# Reading a minibinder's interface with a RimI-like acetylase

The starting design is an 89-residue minibinder that lays its strands and a neighbouring loop against the target, a ribosomal protein S18 acetylase RimI-like enzyme from Bacillales.

Target sequence: MIKKIDISINKNAENILEIQIPAYKVEAEIIGSYDIPPLKDTIDTLKQCGETFFGYYLNEELCGAISIKVEDDEVDIHRLIVHPNYFRKGLAQKLLNFIVSKFEIETIKVATGSKNAPAVSFYKKNGFQNIKEVTVNEQLSLTFFEKKL

Starting design: MKVNIEELKDKDVSEIAILKSDKKKFFVLLVFYREKGKKPIEMQSQRIEDEEEVRRLVNEIKKLHPNAEVYLYDLEKGDYDEYKKFEPR

Here is the predicted structure of the unmutated complex.
């Protein structure tokens, strides 16, 4: 079940952080660096991020989340989070499909770590095109994807 | 290595995930368990380069928790929804 999450509520931000940290610790090990922005979030930074959150729930347990910003006919995906215990259940695909079906959009954008091969593969199989790559620092590059609808 | 076999003796281990990078030649082991009335807990290893060490760790955990399911994820070929059941030797 996918529900909108009011990120301004402390408990909701806590629940998001509880899935975000484990998910990005896996990514950090994959890319070889723990110095990545999602591991630096706190309850307060989540409450102030200005993003709209939707969560995937199983038996009242938050298992995954997607966060976006909407600007005109464009949706910018800021986070796509799946708790590692729920990897094999297609949650990332379900969350993406939900965003596509809920909004009348011409373009979806997302950026992900260039060395995060599972995420890069996921966006490519969903028809996103690699637009550019940006070096953030010596250990982190981002690949920017777009999908036109 | 952050995986502690002794610590897992009294846990309800349900799943073991082996993340494999053929290109970069390493493994990461994730062990999932629940404590009564709590959310799932993940025990995550650092990178392991030796496949035989991964097999030994998984086999030791399976001896303690025979019903735990073991999955292998290929980090270069798919997302986390493309997995295989791991068959120990």
């Amino acid at each position: 079940m996918i529900k909108k999450i009011d990120i301004s509520i402390n408990k909701n931000a806590e629940n998001i952080l509880e899935i975000q940290i484990p998910a990005y610790k896996v990514e950090a090990e994959i890319i070889g660096s723990y110095d990545i922005p999602p591991l630096k979030d706190t309850i307060d930074t989540l409450k102030q991020c200005g993003e709209t959150f939707f969560g995937y729930y199983l038996n009242e347990e938050l298992c995954g989340a997607i966060s976006i910003k909407v600007e005109d006919d464009e949706v910018d995906i800021h986070r796509l989070i799946v708790h590692p215990n729920y990897f094999r259940k297609g949650l990332a695909q379900k969350l993406l499909n939900f965003i596509v079906s809920k909004f009348e959009i011409e373009t979806i954008k997302v950026a992900t770590g260039s060395k995060n091969a599972p995420a890069v593969s996921f966006y490519k199989k969903n028809g996103f095109q690699n637009i550019k790559e940006v070096t953030v620092n010596e250990q982190l590059s981002l690949t920017f994807f777009e999908k036109k609808l | 290595m952050k995986v502690n076999i002794e610590e897992l003796k009294d846990k309800d281990v349900s799943e073991i995930a082996i993340l494999k990078s053929d290109k970069k030649k390493f493994f990461v082991l994730l062990v999932f368990y629940r404590e009564k009335g709590k959310k799932p807990i993940e025990m995550q290893s650092q990178r392991i380069e030796d496949e035989e060490e991964v097999r030994r760790l998984v086999n030791e955990i399976k001896k303690l928790h025979p019903n735990a399911e073991v999955y292998l994820y290929d980090l270069e070929k798919g997302d986390y929804d493309e997995y295989k059941k791991f068959e120990p030797r």

The binder's second and third strands cover target V26, E29, P84 and N85. Its fourth strand meets target F87 and R88, and the following loop reaches the target helix bearing P118, F122 and K125. All structures and binding effects here come from computation, not experiment.

Each variant is made from the template, the best design so far, and compared with it. Residues belong to the binder unless marked as the target's.

## The strands facing target V26 and E29

Q: What does Q46E do on the third strand?

A: The variant ranks far lower. Q46 only grazes target E29, and with glutamate there is no reliable model of the complex. Repulsion between the two acids is a plausible cause.

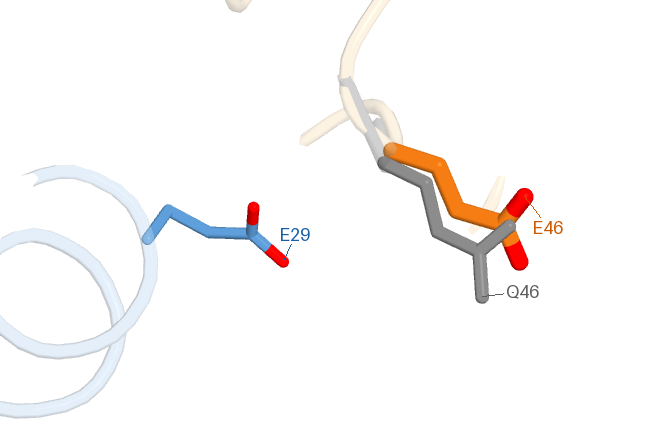
Q46E beside target E29, with the old side chain gray, the new one orange and the target blue. Each close-up shows one of several predicted models, with close polar atoms joined by dashes; a bond that most other predictions lack is treated as absent in the text.

Q: How do L30H, on the second strand, and D81T, in a loop, fare together?

A: They are expected to hurt greatly. L30 rests on target V26, while D81 skims target F87, G90 and L91. The variant cannot be placed confidently. Polar histidine may suit the hydrophobic patch poorly, but neither substitution is tested alone.

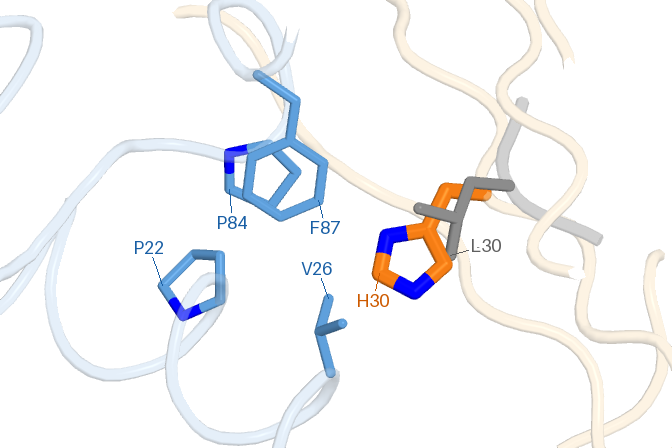
L30H with target P22, V26, P84 and F87.

Q: What about L30K with R34Y, both on the second strand?

A: This pair ranks lower, and its placement is uncertain. Lysine brings charge to the contact with target V26. Tyrosine replaces an arginine that forms a salt bridge with target E61 and a hydrogen bond to target Y86. Either change could be responsible.

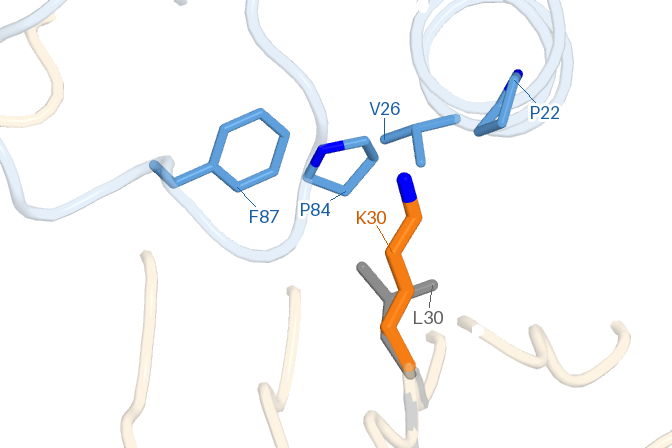
L30K laid onto the earlier design's pose, near target P22, V26, P84 and F87.

## The loop near target S121 and the adjoining strands

Q: What follows from the loop substitution K77A?

A: It is expected to help, and the variant becomes the template. Both residues hardly reach target S121, so direct contact explains little. Elsewhere, Y73 and the backbone of Y80 gain hydrogen bonds to target R88, while R34 loses its bond to target Y86. Alanine may let the loop settle differently.

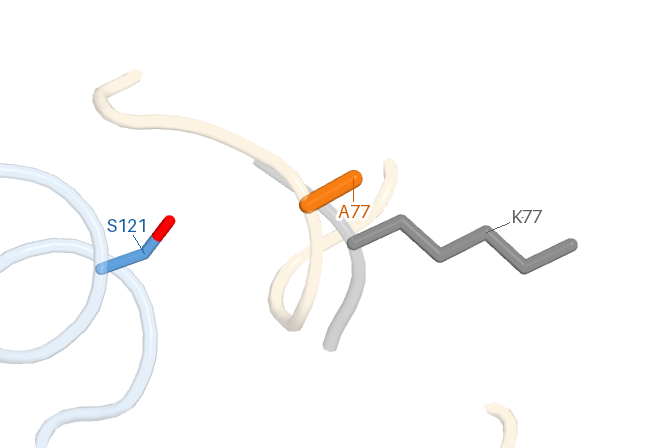
K77A next to target S121.

Q: Does Y80F, in the same loop, make a difference?

A: It ranks about level, so the template keeps Y80. Either ring lies against target F87 and P118, and the backbone hydrogen bond with target R88 persists. The hydroxyl appears dispensable.

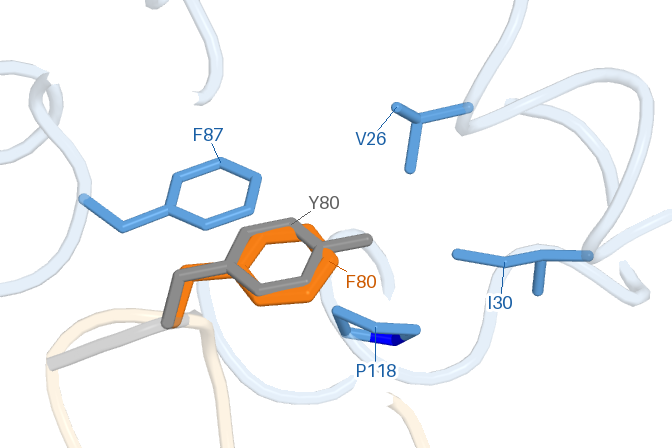
Y80F among target V26, I30, F87 and P118.

Q: How does the third strand's Q46E behave on this template?

A: It ranks lower. Contact with target E29 stays marginal, although D81 gains a contact with target G90. Like charges repel without touching, which could account for both Q46E results.

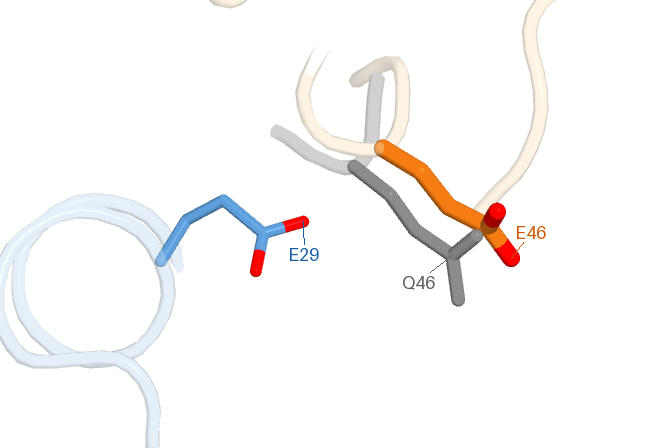
Q46E and target E29.

Q: Suppose K63R, in the second helix, accompanies A77K in the loop?

A: The ranking falls far below the template's. Neither residue at position 63 steadily contacts the target. K77 makes backbone hydrogen bonds to target S121 and K125, but Y73 and Y80 lose their bonds to target R88, and L75 leaves target P118. Since this reverses K77A, the restored lysine is the likelier cause.

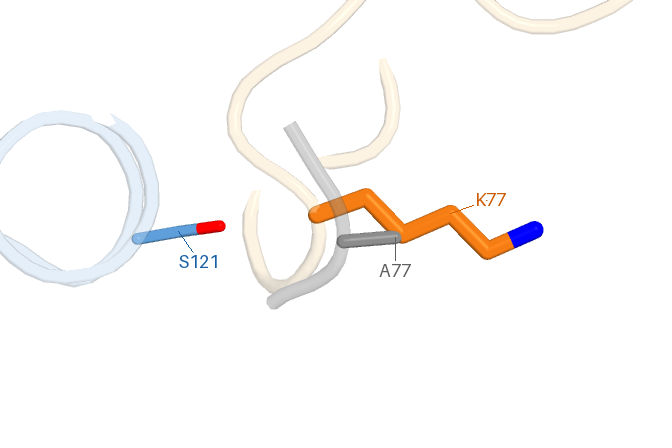
A77K beside target S121.

## The fourth strand and target R88

Q: What is the effect of Y71Q on the fourth strand?

A: It is expected to hurt badly. The Y71 ring lies against target R88, and the glutamine variant yields no dependable complex. An aromatic face suits arginine's flat, charged group, and glutamine probably cannot replace it.

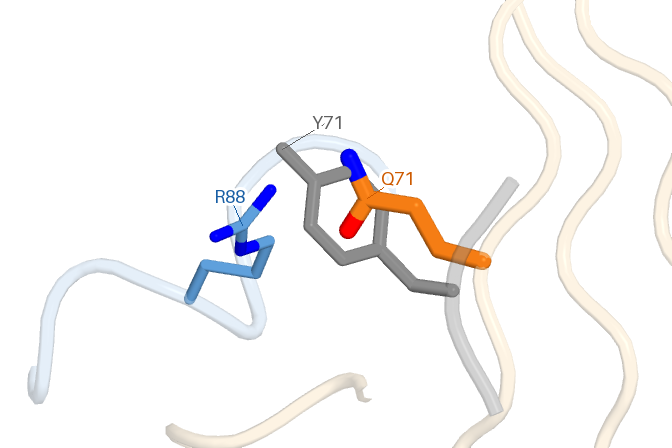
Y71Q with target R88.

Q: And Y73F on that strand, with L75V in the following loop?

A: Together they rank lower. F73 still meets target F87 and R88 but lacks the hydroxyl that bonded to the arginine. V75 keeps leucine's contacts with target I30 and P118. Y80 gains target I30 and D81 gains target G90, yet Y80's backbone bond to target R88 disappears. The lost hydrogen bonds may outweigh the added packing.

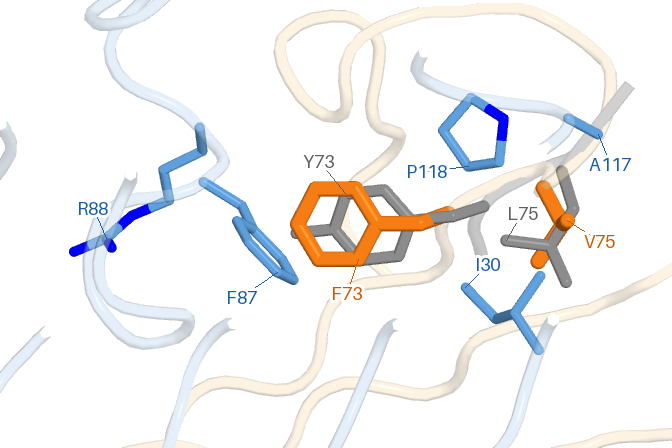
L75V and Y73F with target I30, F87, R88 and P118.

## The sheet across target V26 and P84

Q: How do E42K and R47L affect the third strand?

A: The variant ranks far lower, with no trustworthy placement. In the template, E42 touches target P22, while R47 lies along target E29 and hydrogen-bonds to the backbone of target E29 and I30. Leucine's side chain cannot make such bonds, though the charge reversal at position 42 may also matter.

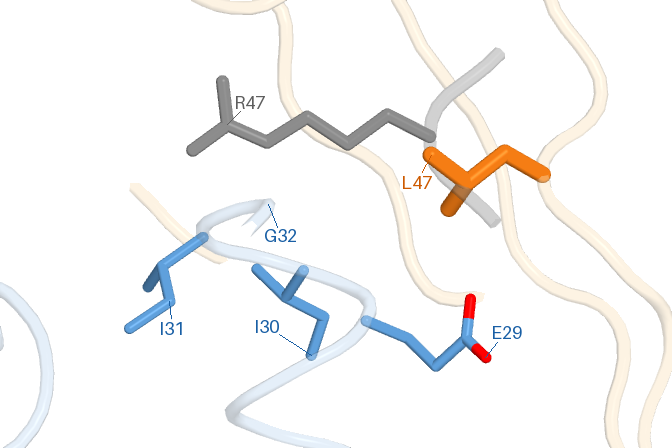
R47L near target E29, I30, I31 and G32.

Q: What comes of F32Y on the second strand?

A: This is expected to hurt severely. F32 sits against target P84 and N85, whereas the variant's position is unresolved. Perhaps the added hydroxyl lacks room or a bonding partner.

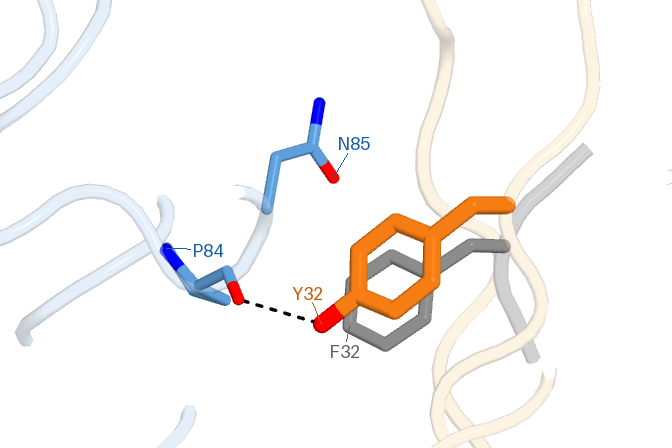
F32Y beside target P84 and N85.

Q: Where does L30M, on the same strand, rank?

A: Far lower, and no convincing complex emerges. Methionine is hydrophobic too, so the contact with target V26 may depend on leucine's branched shape. That would also fit the histidine and lysine variants.

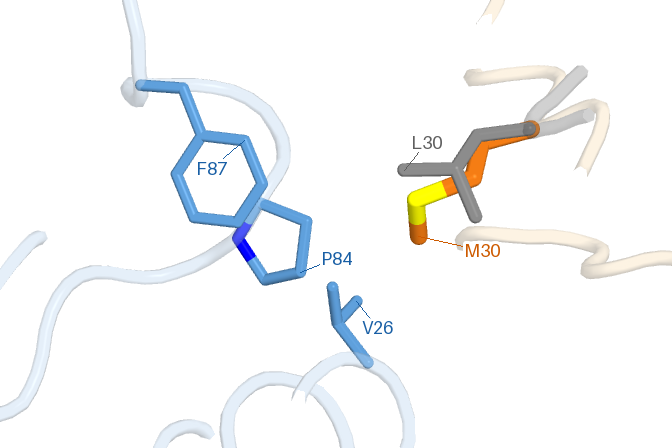
L30M with target V26, P84 and F87.

Q: What happens with S45I on the third strand?

A: The variant ranks far higher and becomes the template. Serine only brushes target E29, while isoleucine presses against target K25, V26 and E29. M43 gains contacts with target P22, V26 and P84, as Q44 gives up its contacts with target K25 and V26. Broader hydrophobic packing along this helix seems to repay Q44's lost hydrogen bonds.

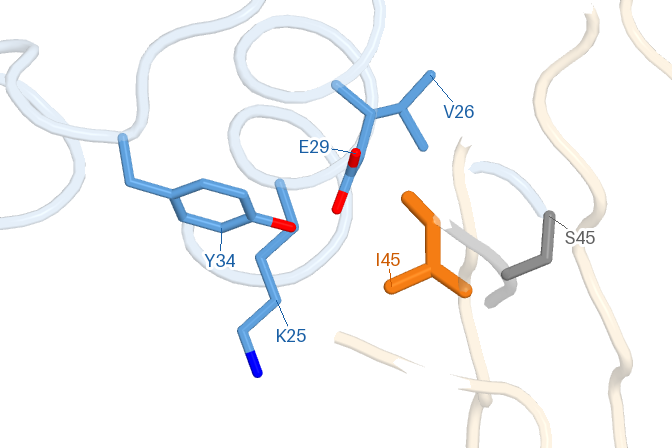
S45I among target K25, V26, E29 and Y34.

## The sheet and loop, from target I30 to F122

Q: What about Y73N on the fourth strand with A77V in the loop?

A: The combination is expected to hurt. N73 loses tyrosine's hold on target F87 and R88, and Y80 loses its backbone bond to that arginine. V77 gains a backbone bond to target S121, and Y83 reaches target F87, but these apparently do not compensate. The separate effects remain unknown.

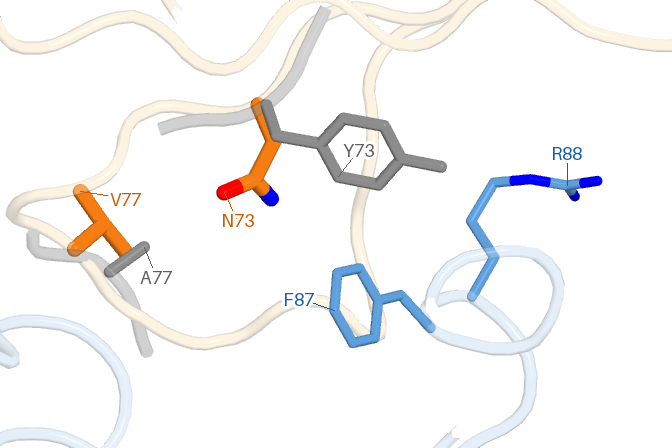
Y73N and A77V with target F87 and R88.

Q: Does F26I on the second strand change the ranking?

A: Hardly at all, and F26 stays. Phenylalanine rests on target I30, whereas isoleucine just skims target E29 and I30. I41 gains contact with target N85, while R47 loses its bond to the backbone of target I30. These shifts may offset each other.

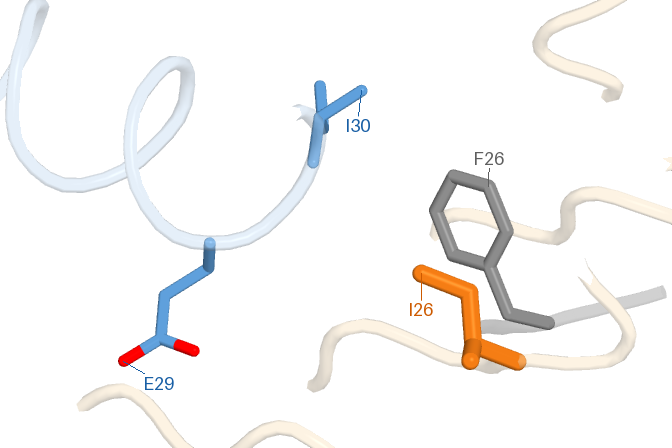
F26I near target E29 and I30.

Q: How do F32L on the second strand and D79F in the loop fare?

A: They rank higher, and both enter the template. L32 preserves the contacts with target P84 and N85. D79 lies against target F122 alone, but F79 also reaches target L80, V82, A92 and A119. V28, I41 and M43 add contacts with target I30, N85 and K25, respectively. Filling a hydrophobic pocket with a ring is an appealing explanation, although no variant separates the two substitutions.

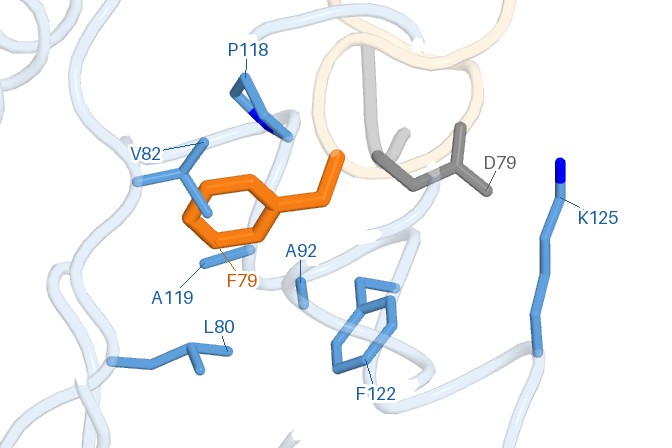
D79F among target L80, V82, A92, A119 and F122.

## The whole interface

The best design carries F32L, S45I, K77A and D79F. It ranks far higher than the start, with a confidently predicted interface.

Final design: MKVNIEELKDKDVSEIAILKSDKKKFFVLLVLYREKGKKPIEMQIQRIEDEEEVRRLVNEIKKLHPNAEVYLYDLEAGFYDEYKKFEPR

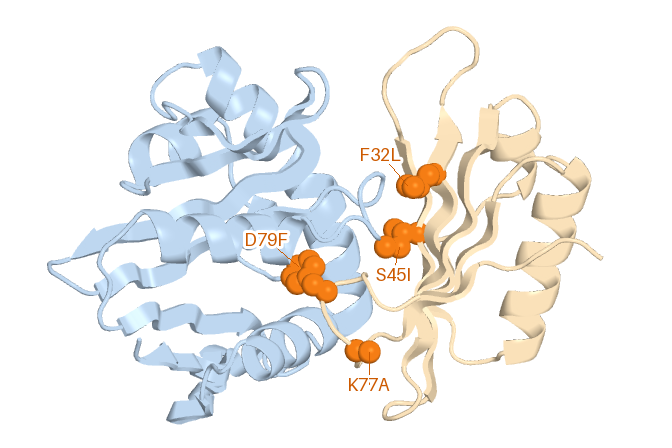
The final complex, with the target pale blue, the binder pale orange and side chains that differ from the start as orange spheres.

The predictions favor well-fitted hydrophobic side chains over the helix around target V26: leucine at 30, methionine at 43 and isoleucine at 45. Position 32 accommodates phenylalanine or leucine against target P84 and N85. Phenylalanine at 79, tested only alongside L32, fills the pocket by target F122.

Around target F87 and R88, they favor tyrosines at 71 and 73 and either tyrosine or phenylalanine at 80, with a small alanine at 77 and the hydrogen bonds to target R88 intact. R47's bonds to the target backbone also look worth keeping. The predictions argue against an acid at 46 near target E29, tyrosine at 32, replacing L30, and trading the rings at 71 or 73 for amides.